The target is ClpS, the ATP-dependent Clp protease adapter protein from Pseudomonadota.

Target sequence: MHAPSQIRLTFNQDHPEPHEHEDEGAGLAVQESKPVLQPPPLYKVVLFNDDYTPMDFVVEVLEVFFNMDREKATKIMLTVHTQGKAVCGLFTRDVAETKAMQVNQYARESQHPLLCEIEKDS

Starting nanobody, numbered sequentially along the chain: QVQLQESGGGLVQAGGSLRLSCTTSGFISGIKVVSWFRQAPGEEREFVGRIQVKSGSTRYADSVKGRFTISRDNAKNTFYLQMNSLKTEDTAVYYCAAYRPDGAKRYWGQGTQVTVSS

This is the structural model for those sequences.
């Protein structure tokens, strides 16, 4: 959408906008902002509770795929059990997707319905 | 790279026993789980059991529980599947597989044939 703008040919004030946009500061050469490149968003990898997956399997998953020690894995498993879900880690999108896929495949091979999904971290 | 090689398969009569070996070599640091799978002709590959390398904790499919046991020999980087009270339904190619978390996929051996005759 946006674009030229700052360009703005465009610019004061405005304000419009935002430190990108406006008014503050100045020189045109300095005003070449890159397009709004933000650090890549992070994604939560989330495990969900169900009535069939054994608790010790959830601990195993946390140890194997999220590199948790036994104490932390047990705590997160208990959170899944008591709160219905728990965040297992934050990763870039590609890594989070890979983690969720690996966990789901591992669970299905073990004949468990354990569900792992990613959520964008706001 | 991790390489896995199964051995110990063969022909055995029902009620008998076999011990399969899975020898790991190459870049074996970081292996977290070693699993056994089997595949009969025309069927999908089936989970048999696994062992967590660090803890020694094991799990088994219901169809083999109480008859099969997985163990490890740390000194030789070898994992075993002890199969007792074999049935004709246990006839399959048996594979070992290793999981490392820094890899995108599981590493597989080439398989060893087990044939159980009545």
């Amino acid at each position: 959408m946006h674009a030229p703008s700052q360009i703005r040919l465009t610019f004061n004030q405005d304000h419009p906008e935002p430190h990108e946009h406006e008014d503050e500061g100045a020189g045109l050469a300095v005003q070449e902002s890159k397009p709004v490149l933000q650090p890549p968003p992070l994604y939560k990898v989330v495990l969900f509770n169900d009535d069939y997956t054994p608790m010790d399997f959830v601990v195993e998953v946390l140890e194997v795929f999220f590199n948790m020690d036994r104490e932390k894995a047990t705590k997160i498993m208990l959170t899944v059990h008591t709160q219905g879900k728990a965040v297992c880690g934050l990763f870039t999108r590609d890594v989070a997707e890979t983690k969720a896929m690996q966990v789901n495949q591992y669970a299905r091979e073990s004949q468990h319905p354990l569900l792992c999904e990613i959520e964008k971290d706001s | 790279q991790v390489q896995l090689q199964e051995s110990g398969g063969g022909l055995v009569q029902a009620g008998g026993s076999l011990r399969l070996s899975c020898t790991t070599s190459g870049f074996i640091s970081g292996i977290k789980v070693v699993s056994w799978f089997r595949q009969a002709p025309g069927e999908e590959r089936e989970f048999v059991g696994r062992i967590q390398v660090k803890s020694g904790s094991t799990r088994y499919a219901d169809s083999v529980k109480g008859r099969f046991t997985i163990s490890r020999d740390n000194a030789k980087n070898t994992f075993y599947l002890q199969m007792n009270s074999l049935k004709t339904e246990d006839t399959a190619v048996y594979y070992c597989a290793a999981y490392r978390p820094d890899g995108a996929k599981r590493y597989w051996g080439q398989g060893t044939q087990v044939t159980v005759s009545s």

All structures and binding outcomes here are computed predictions, and none has been tested by experiment.

The first candidate carries Y99->K in the binder's CDR3 loop, and predicted affinity falls. In the starting design, Y99 rests against the target's V64, F65 and Q102 and forms a hydrogen bond with Q102. The lysine variant cannot be placed reliably on ClpS, so its contacts are unknown. A flexible, charged side chain is probably a poor substitute for a ring lying on valine and phenylalanine. The starting sequence remains the working design.

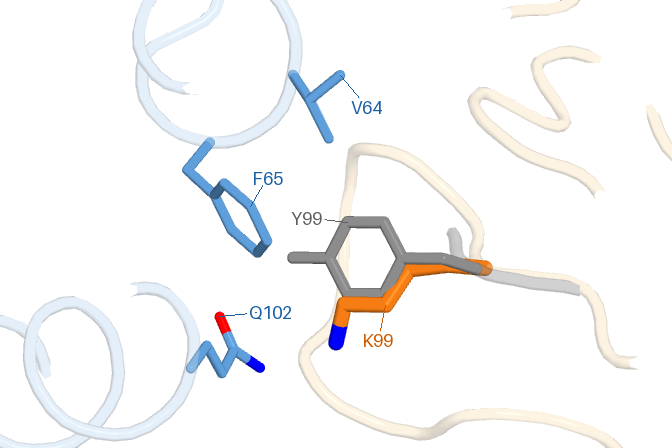
Y99->K laid onto the earlier pose, with the old side chain in gray, the new one in orange and the target's V64, F65 and Q102 in blue. The close-ups each come from a single predicted structure, whose polar contacts are dashed; the discussion ignores those that don't recur across predictions.

R106->L, further along CDR3, is expected to hurt. The binder's arginine forms a salt bridge with the target's E109, a pairing that uncharged leucine cannot offer. No dependable complex emerges for this variant, but the missing charge is a reasonable explanation.

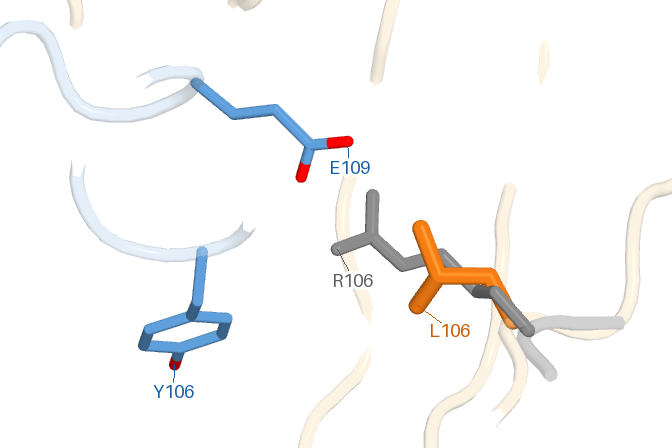
R106->L laid onto the earlier pose, beside the target's Y106 and E109.

With S55->Q in CDR2, the candidate scores below the working design. The serine has no lasting contact with ClpS, and the variant's placement is uncertain, so the contacts do not explain this result.

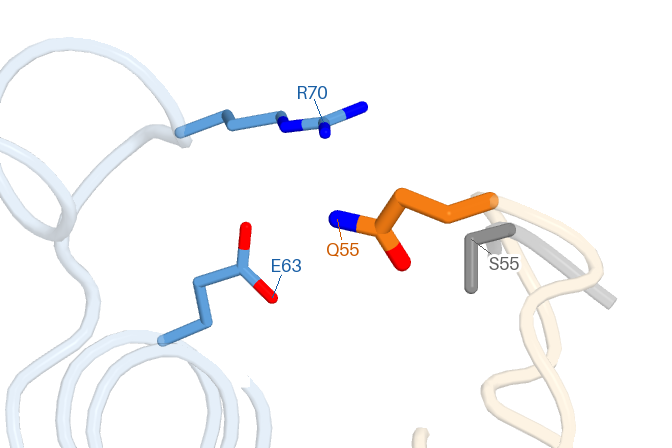
S55->Q, shown with the target's E63 and R70.

Combining R59->Y in CDR2 with G103->Q in CDR3 is predicted to be harmful. The binder's R59 forms salt bridges with the target's D56 and E60 and leans on its F57, while G103 only grazes the target's Q102. Losing a positive charge beside those acids looks costly. However, the variant has no trustworthy pose, and this candidate cannot separate the effects of its substitutions.

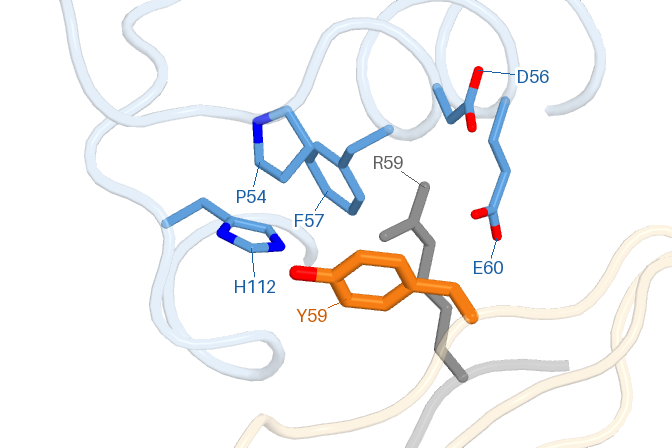
R59->Y among the target's P54, D56, F57, E60 and H112.

A candidate with R50->Y and R59->F, both in CDR2, is expected to be a weaker binder. Like R59, the binder's R50 pairs with the target's E60. It also lies against F57 and Y106 of ClpS and hydrogen-bonds to Y106 and S110. Aromatic rings could in principle keep some packing, but neither can make a salt bridge, which may be why no convincing binding arrangement appears.

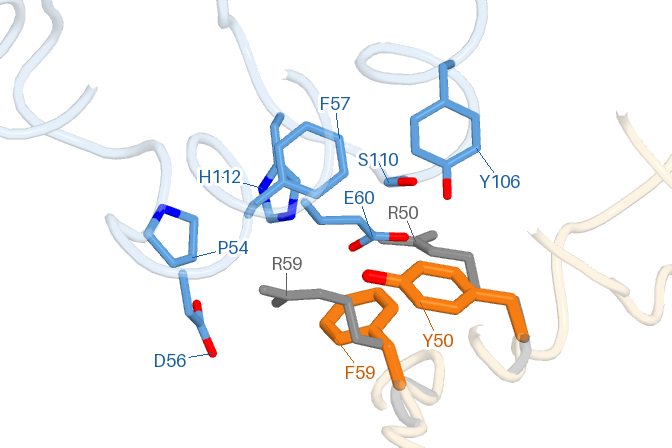
R50->Y and R59->F laid onto the earlier pose, with target residues including D56, F57, E60, Y106 and S110.

Next comes R59->K, and predicted affinity drops. Lysine keeps the positive charge that faces the target's D56 and E60, yet the complex can no longer be modelled with confidence. This suggests that charge alone is insufficient. Arginine reaches further, and its flat guanidinium group can share hydrogen bonds between acids while lying against a ring such as the target's F57.

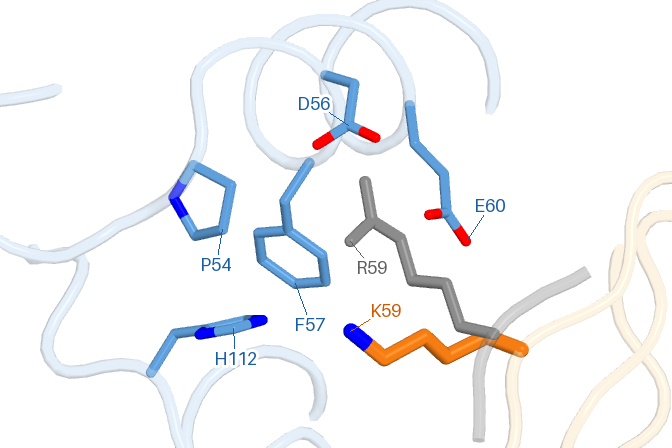
R59->K with the target's P54, D56, F57, E60 and H112.

The substitution R100->D in CDR3 is expected to help a great deal. Neither residue makes a steady contact with ClpS, and the changes appear next door. The binder's P101 now settles onto the target's V64 and F65, and its backbone hydrogen-bonds to the target's Q102, while the binder's Y99 gives up its contact with V64. Aspartate may favor a loop shape that presents the proline well, or removing a positive charge may ease the approach to the target's K99. This candidate becomes the working design.

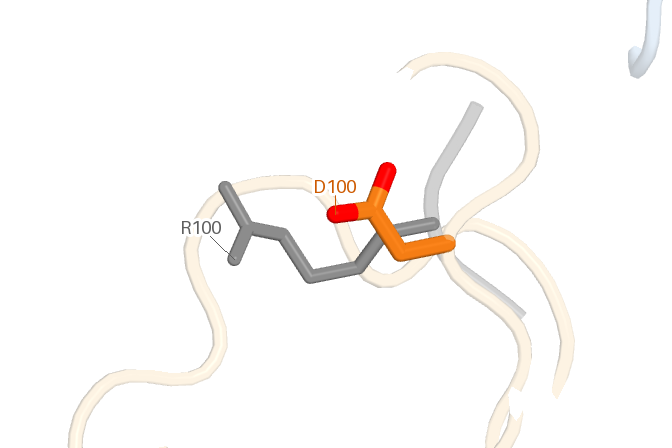
R100->D, with no target residue near enough to be drawn.

On that background, R50->G scores below the working design. Glycine has no side chain to maintain the salt bridge to the target's E60, the hydrogen bonds to its Y106 and S110, or the packing on Y106. The effects also spread: the binder's R59, Y99 and D102 lose their polar links to the target's D56, Q102 and K99, respectively. New contacts, including a hydrogen bond from the binder's S57 to the target's R70, apparently fail to compensate.

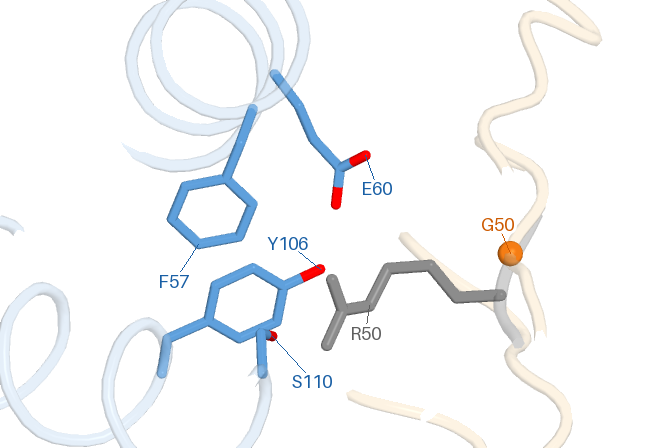
R50->G facing the target's F57, E60, Y106 and S110.

R59->Y, this time alone, is predicted to be harmful. Tyrosine does find a partner, resting against the target's H112 and hydrogen-bonding to it. In exchange, the position loses its salt bridges with D56 and E60 and its contact with F57. Touching a loop histidine seems to be worth less than engaging this acidic stretch of ClpS helix.

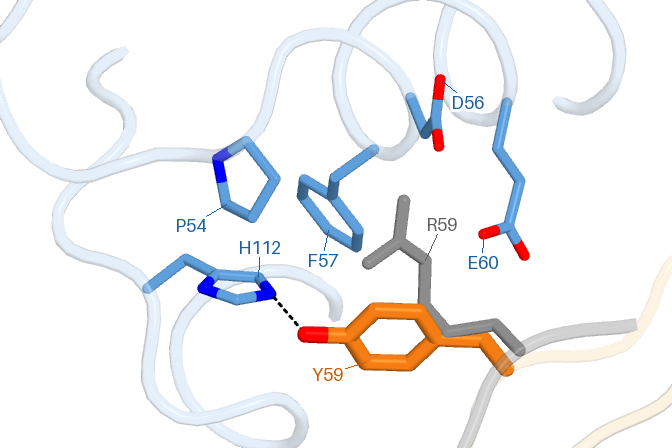
R59->Y, shown with P54, D56, F57, E60 and H112 of the target.

When R59->T is paired with A104->L in CDR3, predicted affinity falls. The short threonine keeps none of the arginine's contacts. Leucine fits against the target's V95, T98 and K99 and makes a backbone hydrogen bond to its Q102, where alanine only skimmed the surface. Meanwhile, the binder's Y99 and P101 lose their own hydrogen bonds to Q102. Losing R59 is a plausible cause, but the leucine's separate effect is unknown, and neither substitution is kept.

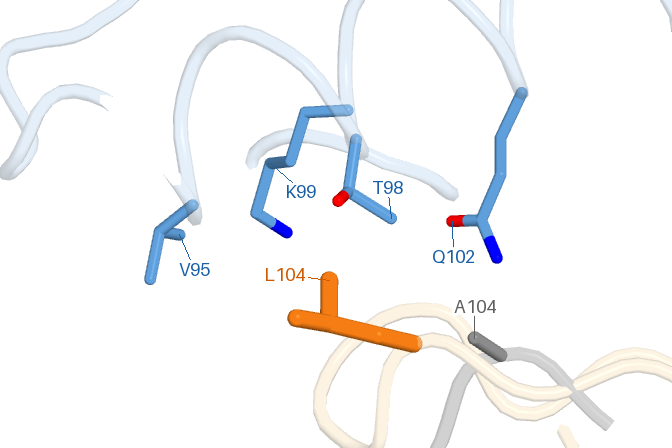
A104->L beside the target's V95, T98, K99 and Q102.

The candidate with Y99->L is expected to be a stronger binder. In the working design, the tyrosine sits against the target's F65 and Y106 and hydrogen-bonds to its Q102. Leucine preserves the contacts with those rings and does without the hydrogen bond. Taken with the earlier lysine result, this suggests that the position mainly needs a well-fitting hydrophobic group. L99 joins D100 in the working design.

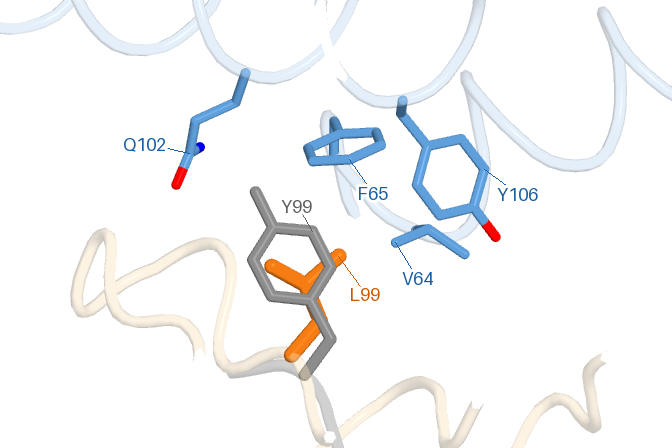
Y99->L with the target's V64, F65, Q102 and Y106.

With D100->E and P101->N together, predicted affinity falls sharply. The binder's D100 only brushes the target's Q102, but P101 covers V64 and F65 and bonds to Q102 through its backbone. Neither replacement holds any contact with ClpS, and the binder's K32 in CDR1 also loses its packing against V64. Exchanging a rigid, nonpolar ring for a polar side chain is the likelier problem, although the glutamate may contribute.

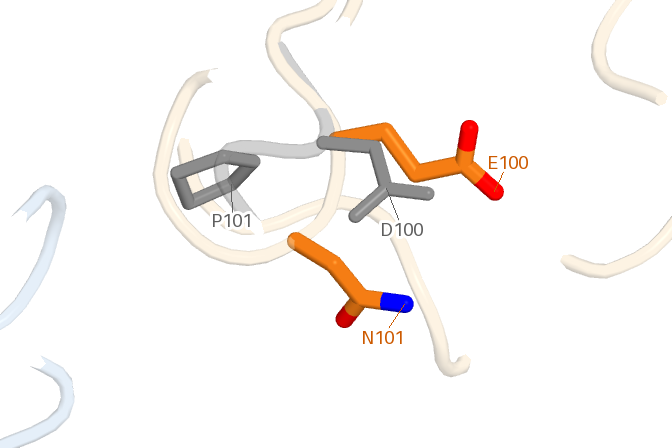
D100->E and P101->N, with the old binder laid onto the new pose and no target residue close enough to draw.

D100->K is expected to hurt. Lysine makes no stable contact where aspartate lightly touched the target's Q102, and the binder's A104 gains packing on that same glutamine, so the contacts say little about the decline. Still, both lysine and arginine now rank below aspartate here, which hints that a long, positive side chain suits this part of the loop poorly.

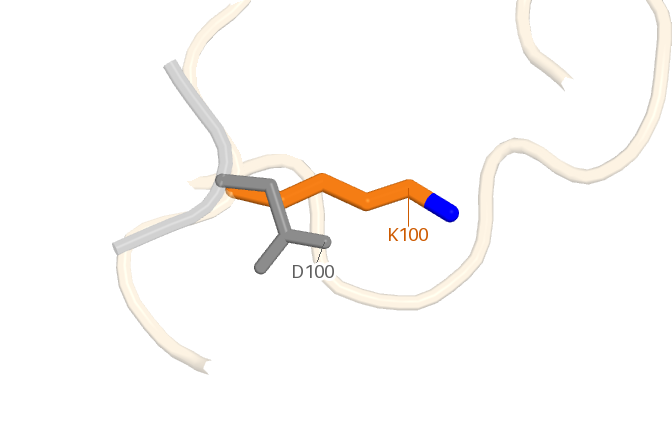
D100->K, with no target residue within drawing distance.

P101->F scores far below the working design. Phenylalanine might seem a natural partner for the target's V64 and F65, on which the proline rests, but the variant yields no credible pose. Hydrophobic character alone therefore seems inadequate. Proline is compact and restricts the backbone, which may also position its carbonyl for the hydrogen bond to the target's Q102.

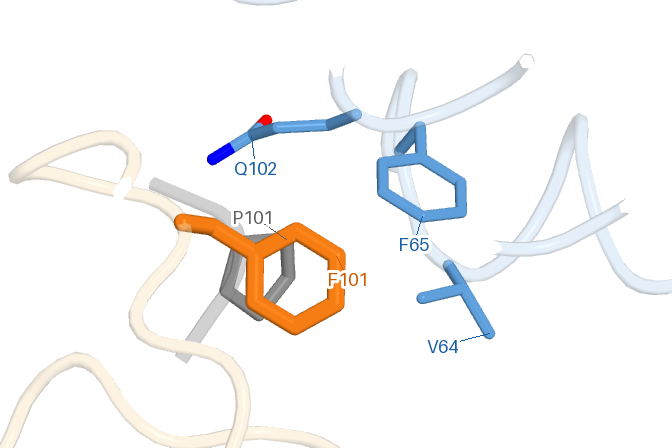
P101->F next to the target's V64, F65 and Q102.

Together, V53->L in CDR2 and G103->E in CDR3 are predicted to be helpful. Neither position holds a contact with ClpS before or after the change. Elsewhere, the binder's A104 comes to rest on the target's Q102, and the binder's K32 stops packing against V64. These small shifts do not clearly explain the gain, and neither substitution can be credited alone. Both are carried into the working design.

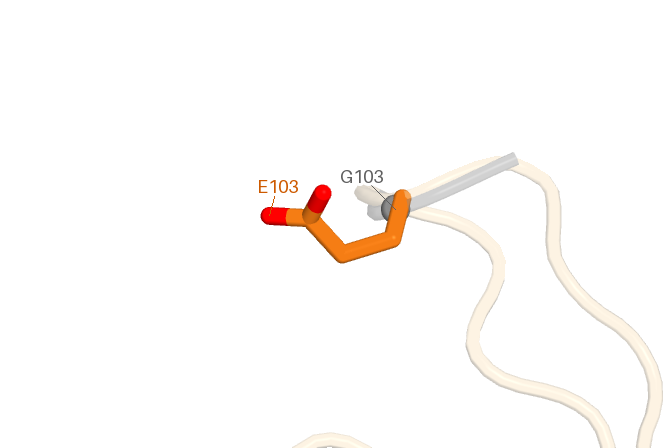
G103->E, with no target residue close enough to appear.

Predicted affinity falls with Q52->L in CDR2 and R106->E in CDR3. Leucine touches the same target residues as the glutamine did, E60 and V64. At binder position 106, however, the salt bridge with the target's E109 gives way to a close approach between negative charges. That repulsion is the more obvious suspect, though placing leucine against an acid could also carry a cost. Added packing from the framework's F47 onto the target's E109 and S110 does not rescue the pair.

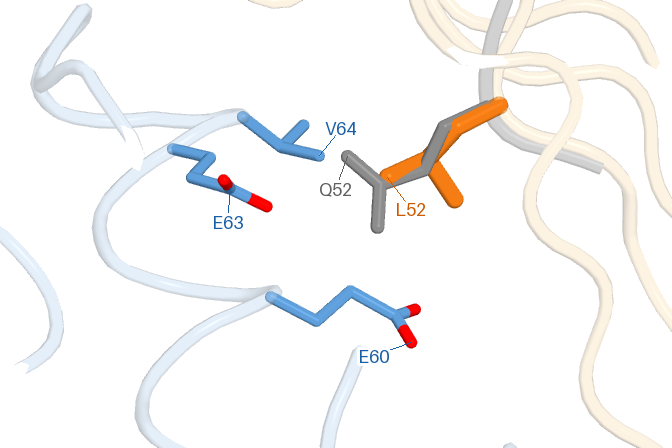
Q52->L alongside the target's E60, E63 and V64.

The candidate carrying R50->F is expected to be a much weaker binder. Phenylalanine can reproduce neither the arginine's salt bridge to the target's E60 nor its hydrogen bonds to Y106 and S110, and no reliable complex is predicted. Since glycine also lowers predicted affinity, the position seems to need arginine's charge and hydrogen-bond donors, which bulk cannot replace.

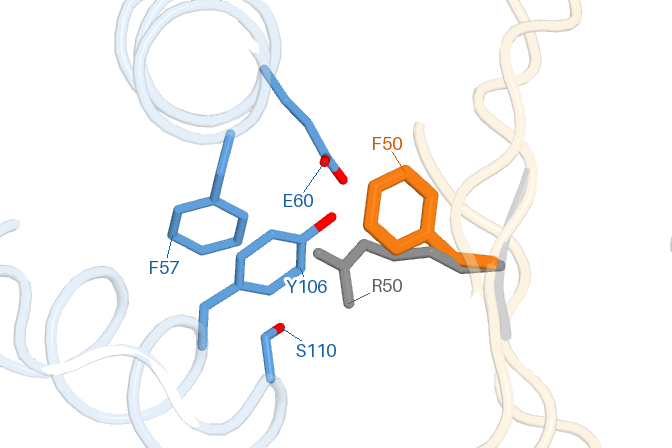
R50->F laid onto the earlier pose, with the target's F57, E60, Y106 and S110.

The best design of the series carries V53->L, Y99->L, R100->D and G103->E. It scores far above the starting nanobody, and its interface is predicted with confidence.

Final sequence: QVQLQESGGGLVQAGGSLRLSCTTSGFISGIKVVSWFRQAPGEEREFVGRIQLKSGSTRYADSVKGRFTISRDNAKNTFYLQMNSLKTEDTAVYYCAALDPDEAKRYWGQGTQVTVSS

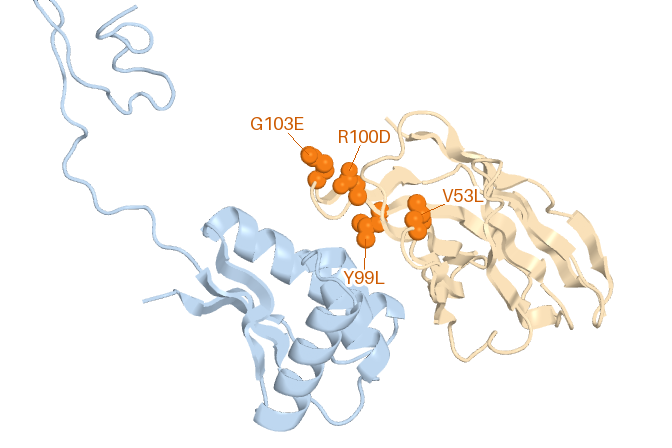
The whole final complex, with ClpS in pale blue, the binder in pale orange and the side chains that differ from the start as orange spheres.

Against this mostly helical face of ClpS, the predictions favor arginines opposite the target's acids. The binder's R50 pairs with E60 and hydrogen-bonds to the target's Y106 and S110, its R59 spans D56 and E60, and its R106 meets E109. Every candidate that replaces one of these arginines scores lower, even with lysine at position 59.

For the target's hydrophobic patch, the predictions favor compact nonpolar residues in CDR3: leucine at 99 against F65 and Y106, and proline at 101 against V64 and F65, with its backbone bonded to Q102. Position 100 matters despite hardly touching the target, and aspartate fares best there among the residues tried. L53 and E103 are supported only as a pair. Around this core, the binder's K32 and D102 hydrogen-bond to the target's N67, D102 pairs with the target's K99, and the binder's V33, F37 and S57 meet V64, E109 and R70, respectively, although no substitution tests those positions.

The changes to avoid, as far as the predictions go, are removing any of those interface arginines, placing a positive charge at binder position 99 or 100, and replacing P101 with a bulky ring. A polar residue at 101 and an acid opposite the target's E109 also look unfavorable, though each appears only alongside another substitution.